The starting design is a nanobody modelled against an N-acetyltransferase from Actinomycetes, with its three CDR loops and part of its framework resting on the enzyme's strands and adjoining loops.

Target sequence: MSVSVREAPERKRFEVLVDDQVVGFAVYHVEDGRGAIPHTEVDPAHGGRGLASELVHTVLERARQREELILPYCPFVAAYIRKHSEYLDLVPIEERDTFGLSAVS

Starting design: DVQLVESGGGLVQPGGSLRLSCAYSGSISRIYFTDWYRQAPGKERELVAGIYHDRYTGADSTNYADSVKGRFTISRDSAKNTVYLQMNSLKPEDTAVYYCNALLIASGRMGEYWGQGTQVTVSS

This is the structural model for those sequences.
Amino acid sequence: MSVSVREAPERKRFEVLVDDQVVGFAVYHVEDGRGAIPHTEVDPAHGGRGLASELVHTVLERARQREELILPYCPFVAAYIRKHSEYLDLVPIEERDTFGLSAVS
Amino acid sequence: DVQLVESGGGLVQPGGSLRLSCAYSGSISRIYFTDWYRQAPGKERELVAGIYHDRYTGADSTNYADSVKGRFTISRDSAKNTVYLQMNSLKPEDTAVYYCNALLIASGRMGEYWGQGTQVTVSS
Repeated sequence: MSVSVREAPERKRFEVLVDDQVVGFAVYHVEDGRGAIPHTEVDPAHGGRGLASELVHTVLERARQREELILPYCPFVAAYIRKHSEYLDLVPIEERDTFGLSAVS
Repeated sequence: DVQLVESGGGLVQPGGSLRLSCAYSGSISRIYFTDWYRQAPGKERELVAGIYHDRYTGADSTNYADSVKGRFTISRDSAKNTVYLQMNSLKPEDTAVYYCNALLIASGRMGEYWGQGTQVTVSS
């Protein structure tokens, strides 16, 4: 069994694959120079395996590598950043209240 | 079994228009993305346009390759389970086989599917 994440920014998404089959995705599209992440989804048949966390980890690492700020509209992504504060600097300071990230230092 | 069937290709003069269709069939409960790709002889397959099927807001999100922006429009008709690619101001360099690709749930499982392709030829 293999897990990988395929970046497809030209298709406005990242995809997570198990044994070369797409089983989940995160919508990612640039608006005003920032990567908006409105939705993530993993096939329930693959639930409970950390696939959503692996997917979000990759999305945020790619954004960090590209020095691209992000807008985590998806509640799962916002919660992930709350638990992994090393990604807080990817969220514009002025937007952090909107996503429930103001209490994170 | 899931099938994606492209249609609407053909021969057209430069400056002309065509509308491609991608029709889905099979036990499909949800469609997330549909993309159009094209492949010219001797070249790699390239993304042309895509649509995210946002069922909650009803406001689909679309994207286009730079080479087709302003000339091509992707849209969908959910009642007919069909996605369209309207191609205007066609140029000889648009000549290719056009394929649709979709990410969807069929028989309870998420999967990626490809159509067989439809030929578009733009020639004087």

Residues are numbered sequentially along each chain, not by an antibody scheme. Every structure and outcome here is computed, and none comes from a binding measurement.

Binder residues Y32, F33, L103 and M110 gather around the target's F25. Charged contacts flank this cluster: binder D35 pairs with target R11 and R13, binder E112 with target R6 and R11, and binder R30 with target E41. Framework residues Y37, L47, T62 and N63 meet the target's E10 to K12 stretch. This design is the first running best, and all mutations are made in the binder.

## Round 1: D35→E and M110→L

The pair is predicted to impair binding severely. D35 in CDR1 forms salt bridges with target R11 and R13, while M110 in CDR3 lies along target V22 to F25 and against D43. Glutamate keeps the charge but reaches farther, and leucine branches where methionine is flexible. The variant has no reliable pose, so neither mutation can be singled out.

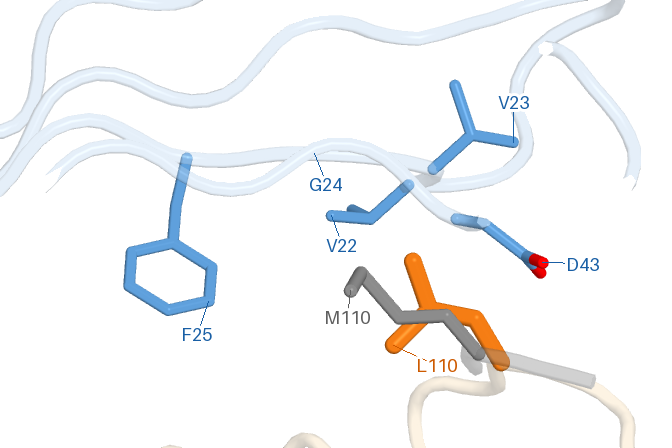
M110→L near target V22 to F25 and D43, overlaid on the earlier pose, with the old side chain gray, the new one orange and target residues blue. Each close-up shows one of several predicted models, with close polar atoms joined by dashes; some don't hold up in repeat predictions, and the text doesn't count them.

## Round 2: F33→M and G111→D

Predicted affinity decreases sharply. The F33 ring in CDR1 rests against target R13 and F25, while G111 in CDR3 only grazes target V22. The new contacts are uncertain, but losing a flat ring or placing a charge beside a valine could each be costly.

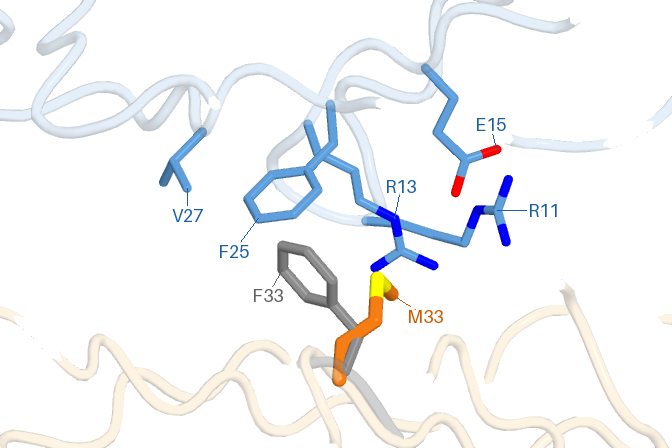
F33→M, overlaid on the earlier pose, near target R13, F25 and V27.

## Round 3: F33→E and D35→T

The calculation strongly disfavors this variant and cannot place it with confidence. In effect, the acid that pairs with target R11 and R13 moves from position 35 to 33, at the expense of the ring against target F25. A negative charge somewhere near the arginines is apparently not enough.

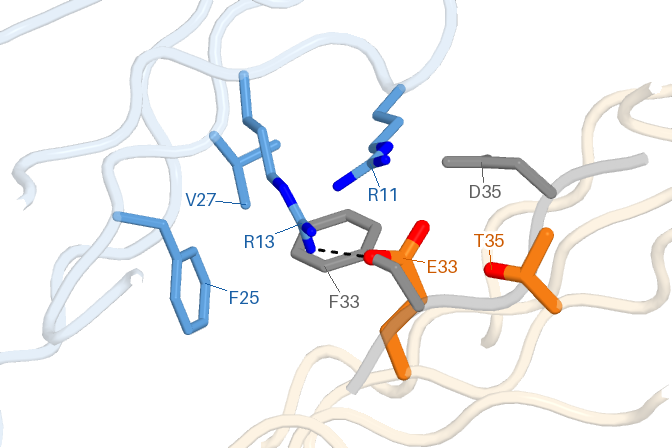
F33→E and D35→T beside target R11, R13, F25 and V27.

## Round 4: F33→L, L103→N and E112→F

This is a much poorer predicted binder, with no dependable pose. Besides removing the F33 ring, it puts a polar amide where L103 in CDR3 meets target V22 and F25. It also removes the E112 charge, which sits awkwardly near target E15 but pairs with target R6 and R11. Any of these changes could contribute.

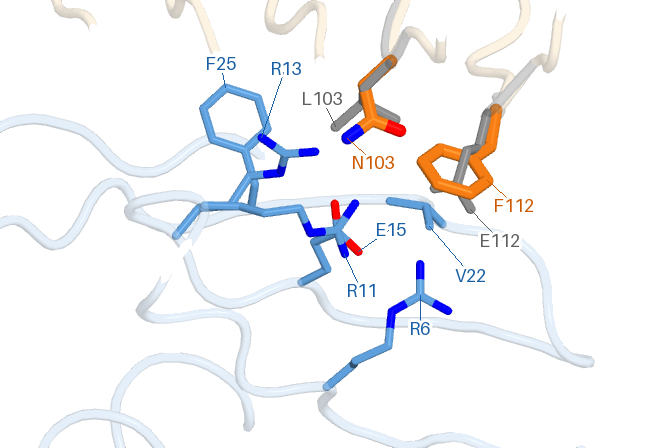
E112→F and L103→N, overlaid on the earlier pose, near target R6, R11, E15, V22 and F25.

## Round 5: Y32→F, F33→I and M110→L

Together these are predicted to destabilize the complex greatly. All three original side chains touch target F25, and Y32 in CDR1 also hydrogen-bonds to target E41. The replacements are all hydrophobic, yet no convincing pose emerges, which suggests that hydrophobicity alone does not satisfy this patch.

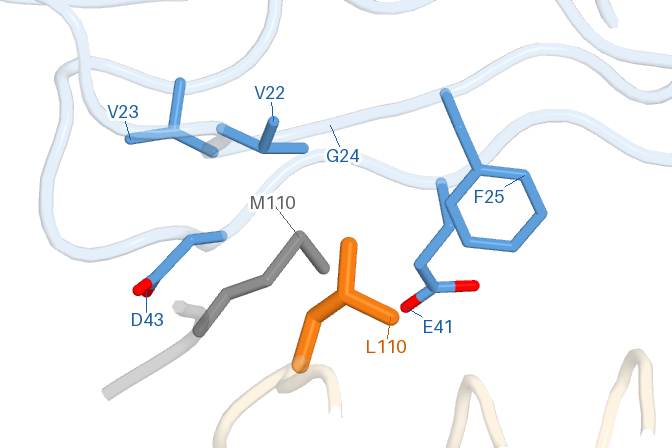
M110→L beside target V22 to F25, E41 and D43.

## Round 6: F33→P

Predicted affinity decreases steeply with this single mutation. Proline cannot offer the broad face that phenylalanine presents to target R13 and F25, and it also constrains the backbone and removes an amide hydrogen. Without a trustworthy pose, lost packing cannot be separated from backbone strain.

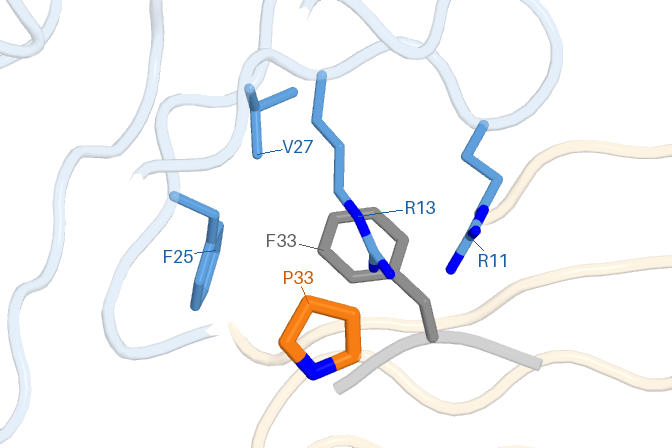
F33→P beside target R11, R13, F25 and V27.

## Round 7: Y52→N and L103→I

The variant is a far poorer predicted binder. Y52 in CDR2 leans on target V27, a contact that the small, polar asparagine may fail to keep. Isoleucine shifts the branch point of the side chain facing target V22 and F25. Its placement is unresolved, as is each mutation's share of the loss.

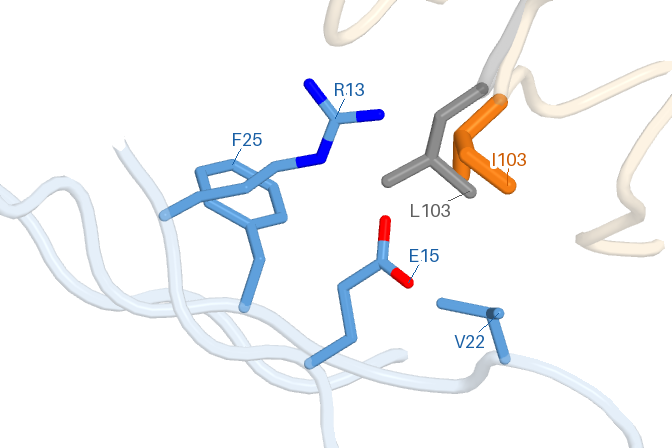
L103→I, overlaid on the earlier pose, near target R13, E15, V22 and F25.

## Round 8: L103→Y, R109→T and G111→Q

These CDR3 mutations are heavily disfavored by the calculation. L103 sits against target V22 and F25, whereas R109 only brushes target D43 and H46, and G111 skims target V22. Added bulk at 103 and 111 might crowd the interface, though there is no reliable pose to confirm it. The starting design remains the running best.

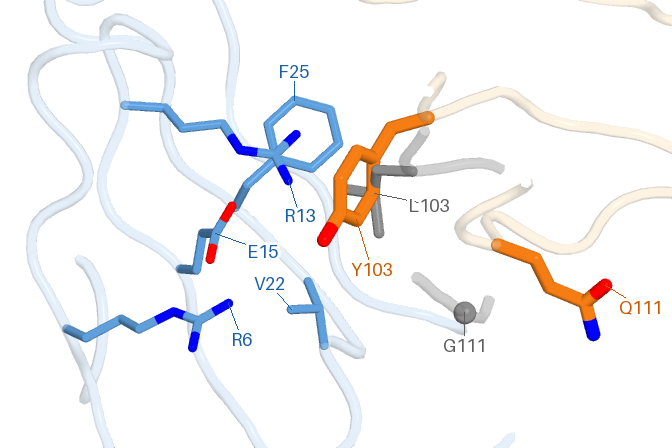
L103→Y and G111→Q beside target R6, R13, E15, V22 and F25.

## Round 9: Y56→R

This mutation is predicted to improve binding. Y56 in CDR2 has no consistent contact with the target, but arginine lies against target Y73. Its long chain and flat, positive tip suit an aromatic partner, which may explain the gain. Elsewhere, binder N101 acquires a hydrogen bond to target R11. Y56→R is carried forward in the new running best.

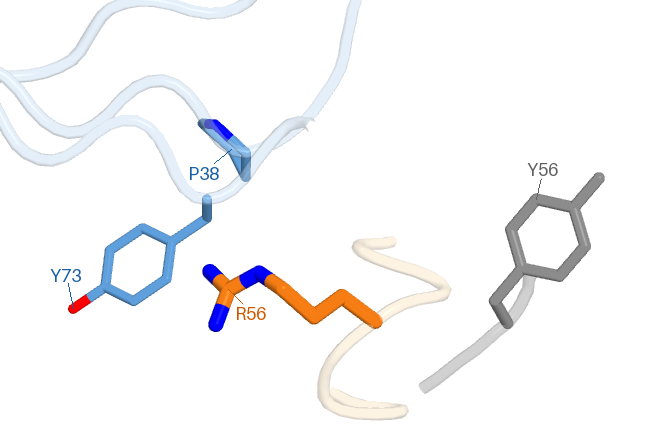
Y56→R near target P38 and Y73, with the old binder overlaid on the new pose.

## Round 10: M110→L

On its own, this mutation is predicted to destabilize the complex greatly. M110 covers target V23, G24, F25 and D43 and makes a backbone hydrogen bond to D43. The leucine variant cannot be placed reliably. With the present neighbors, methionine's longer, flexible chain may follow this surface more easily.

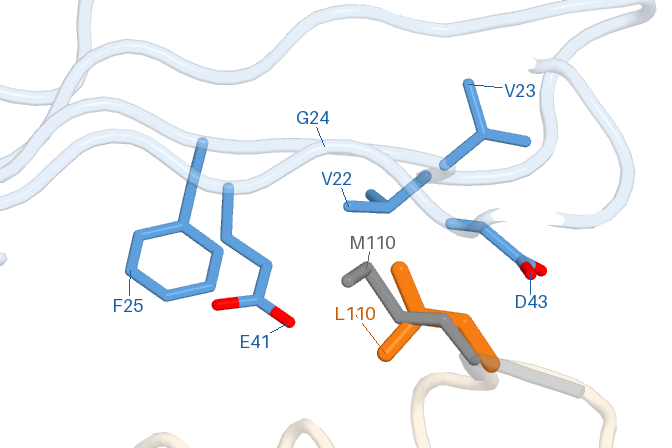
M110→L, overlaid on the earlier pose, near target V22 to F25, E41 and D43.

## Round 11: R56→G

Predicted affinity decreases by a wide margin, and the pose becomes uncertain. Glycine has no side chain to meet target Y73. Because the original tyrosine also lacked a steady contact, that may be only part of the reason, and glycine could also loosen CDR2.

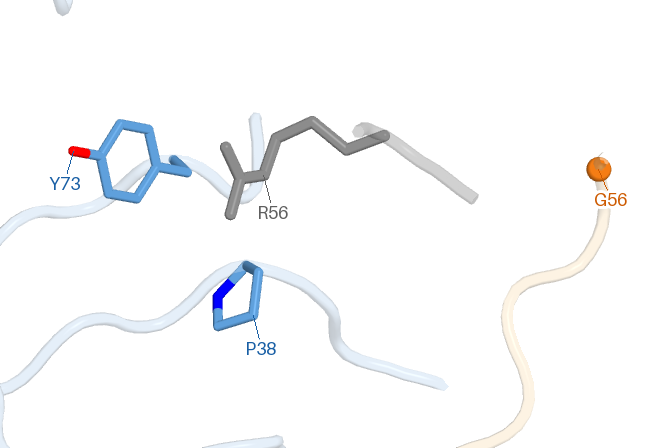
R56→G, overlaid on the earlier pose, near target P38 and Y73.

## Round 12: Y32→F, Y52→I and M110→L

The combination is predicted to impair binding severely. It removes the hydroxyl of Y32, a hydrogen-bond partner of target E41, and the Y52 ring against target V27. No dependable pose results. M110→L alone is already costly in this running best, and these companions do not offset it.

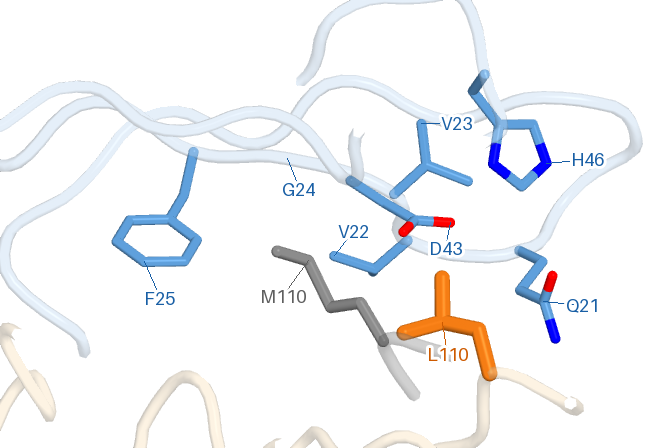
M110→L beside target Q21 to F25, D43 and H46.

## Round 13: F33→T, D35→N and N101→A

The calculation strongly disfavors this set. The original residues engage target R11, R13 and F25. In the variant the nanobody sits differently, with T33 just reaching target P38 and H39, and neither N35 nor A101 holding a steady contact. Removing the ring, the charge and the hydrogen bond together probably releases it from the arginine patch.

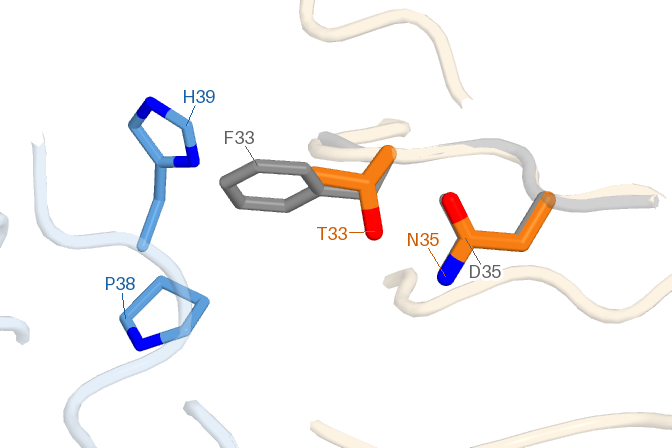
F33→T and D35→N with target P38 and H39, the old binder overlaid on the new pose.

## Round 14: L103→I and I105→R

Predicted affinity increases. I105 in CDR3 has no steady partner, whereas arginine forms salt bridges with target E41 and D43. Position 103 keeps its contact with target V22 and trades F25 for E15. Binder D35 gains packing against target R11, and binder E112 against target V22, while the contacts gained in round 9 are lost.

Matching the acidic patch with a positive charge is a plausible source of the gain, but no variant isolates it. Both mutations enter the running best.

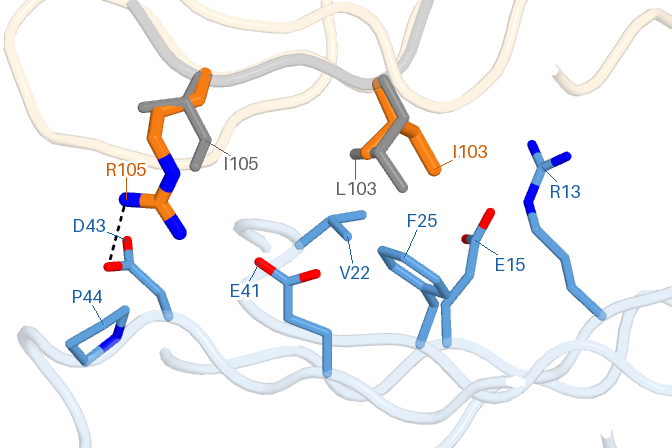
L103→I and I105→R beside target E15, V22, F25, E41 and D43.

## Round 15: Y32→F, N101→Y and M110→L

The result is a better predicted binder. F32 gives up the hydrogen bond to target E41 but still lies against F25 and E41, and now H39 too. Position 101 in CDR3 stays peripheral, grazing target R13 and V22 instead of R11 and R13. L110 loses target V23 and G24 but retains F25, E41 and D43, including the backbone hydrogen bond.

Elsewhere, binder R56 regains target Y73, binder T62 makes a backbone hydrogen bond to target K12, and binder I103 shifts from target V22 to R13. Binder R105 loses its salt bridge to target D43, and binder D35 its packing against target R11.

All three mutations are carried forward. Every earlier variant with M110→L fares badly, so its effect seems to depend on its surroundings, perhaps the new residues at 101, 103 and 105.

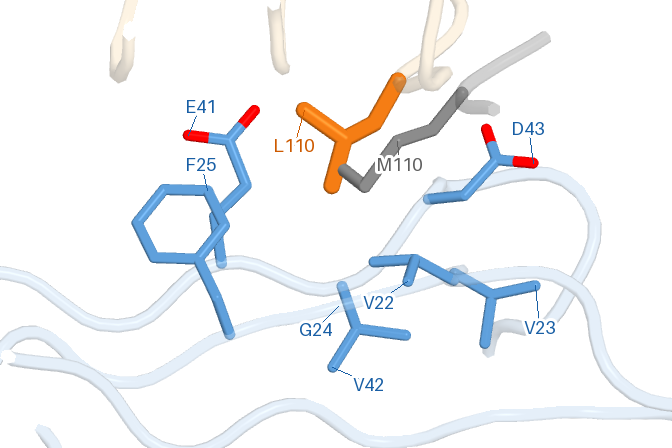
M110→L beside target V22 to F25 and E41 to D43.

## Round 16: R30→L, D35→S and Y52→A

These mutations are predicted to destabilize the complex greatly. R30 in CDR1 now only skims target H39, but D35 pairs with target R13 and Y52 rests on target V27. The variant adopts another pose, where L30 and S35 lack steady contacts and A52 merely brushes target E31. Losing the salt bridge and the ring is a likely cause, though their effects are not separated.

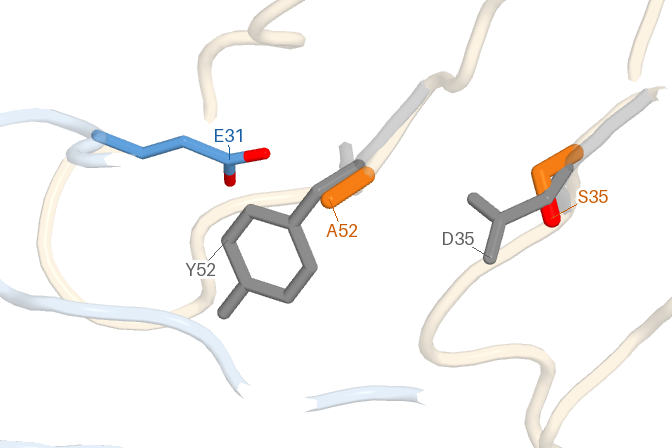
Y52→A and D35→S with target E31, the old binder overlaid on the new pose.

## Round 17: Y101→H

This variant is a poorer predicted binder. Tyrosine lightly touches target R13 and V22, and the smaller, more polar histidine keeps only the touch on R13. Such faint contacts do not clearly explain the loss. The running best keeps Y101.

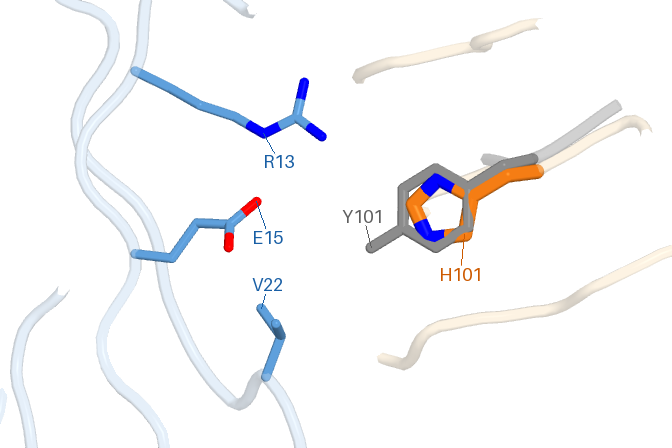
Y101→H beside target R13, E15 and V22.

## The final design and what the target favors

The overall best is the round 15 design, carrying Y32→F, Y56→R, N101→Y, L103→I, I105→R and M110→L. It is a far better predicted binder than the start, and its interface is modelled with confidence.

Final design: DVQLVESGGGLVQPGGSLRLSCAYSGSISRIFFTDWYRQAPGKERELVAGIYHDRRTGADSTNYADSVKGRFTISRDSAKNTVYLQMNSLKPEDTAVYYCYAILRASGRLGEYWGQGTQVTVSS

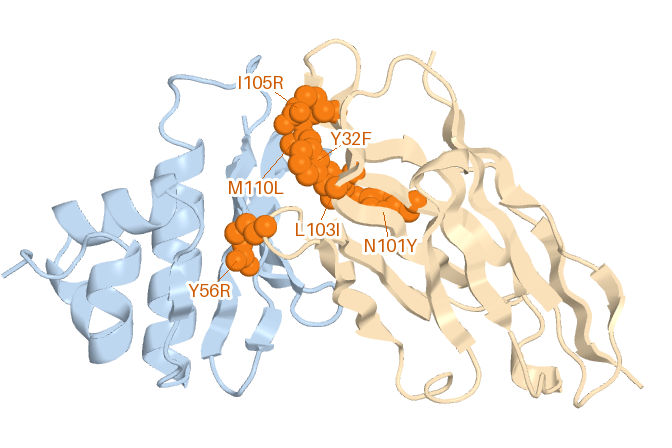
The whole final complex, with the target pale blue, the binder pale orange and the side chains that differ from the start as orange spheres.

The predictions favor a hydrophobic cluster around target F25, with aromatic rings at binder positions 32 and 33 and aliphatic side chains at 103 and 110. They favor keeping Y52 against target V27, and tyrosine over histidine at 101. The unchanged framework continues to hold target E10 to K12.

Around this core, the favored design matches charges. Binder D35 faces target R13, while binder R105 and R109 pair with target E41 and D43, respectively. Binder R56 extends the interface to target Y73.

The predictions argue against proline at 33 and glycine at 56. Every variant that replaces F33, D35 or Y52 is also strongly disfavored, although most carry other mutations too. Even a conservative swap needs to be judged in context: leucine at 110 is disfavored alone, and appears in a favored design only alongside F32, Y101, I103 and R105.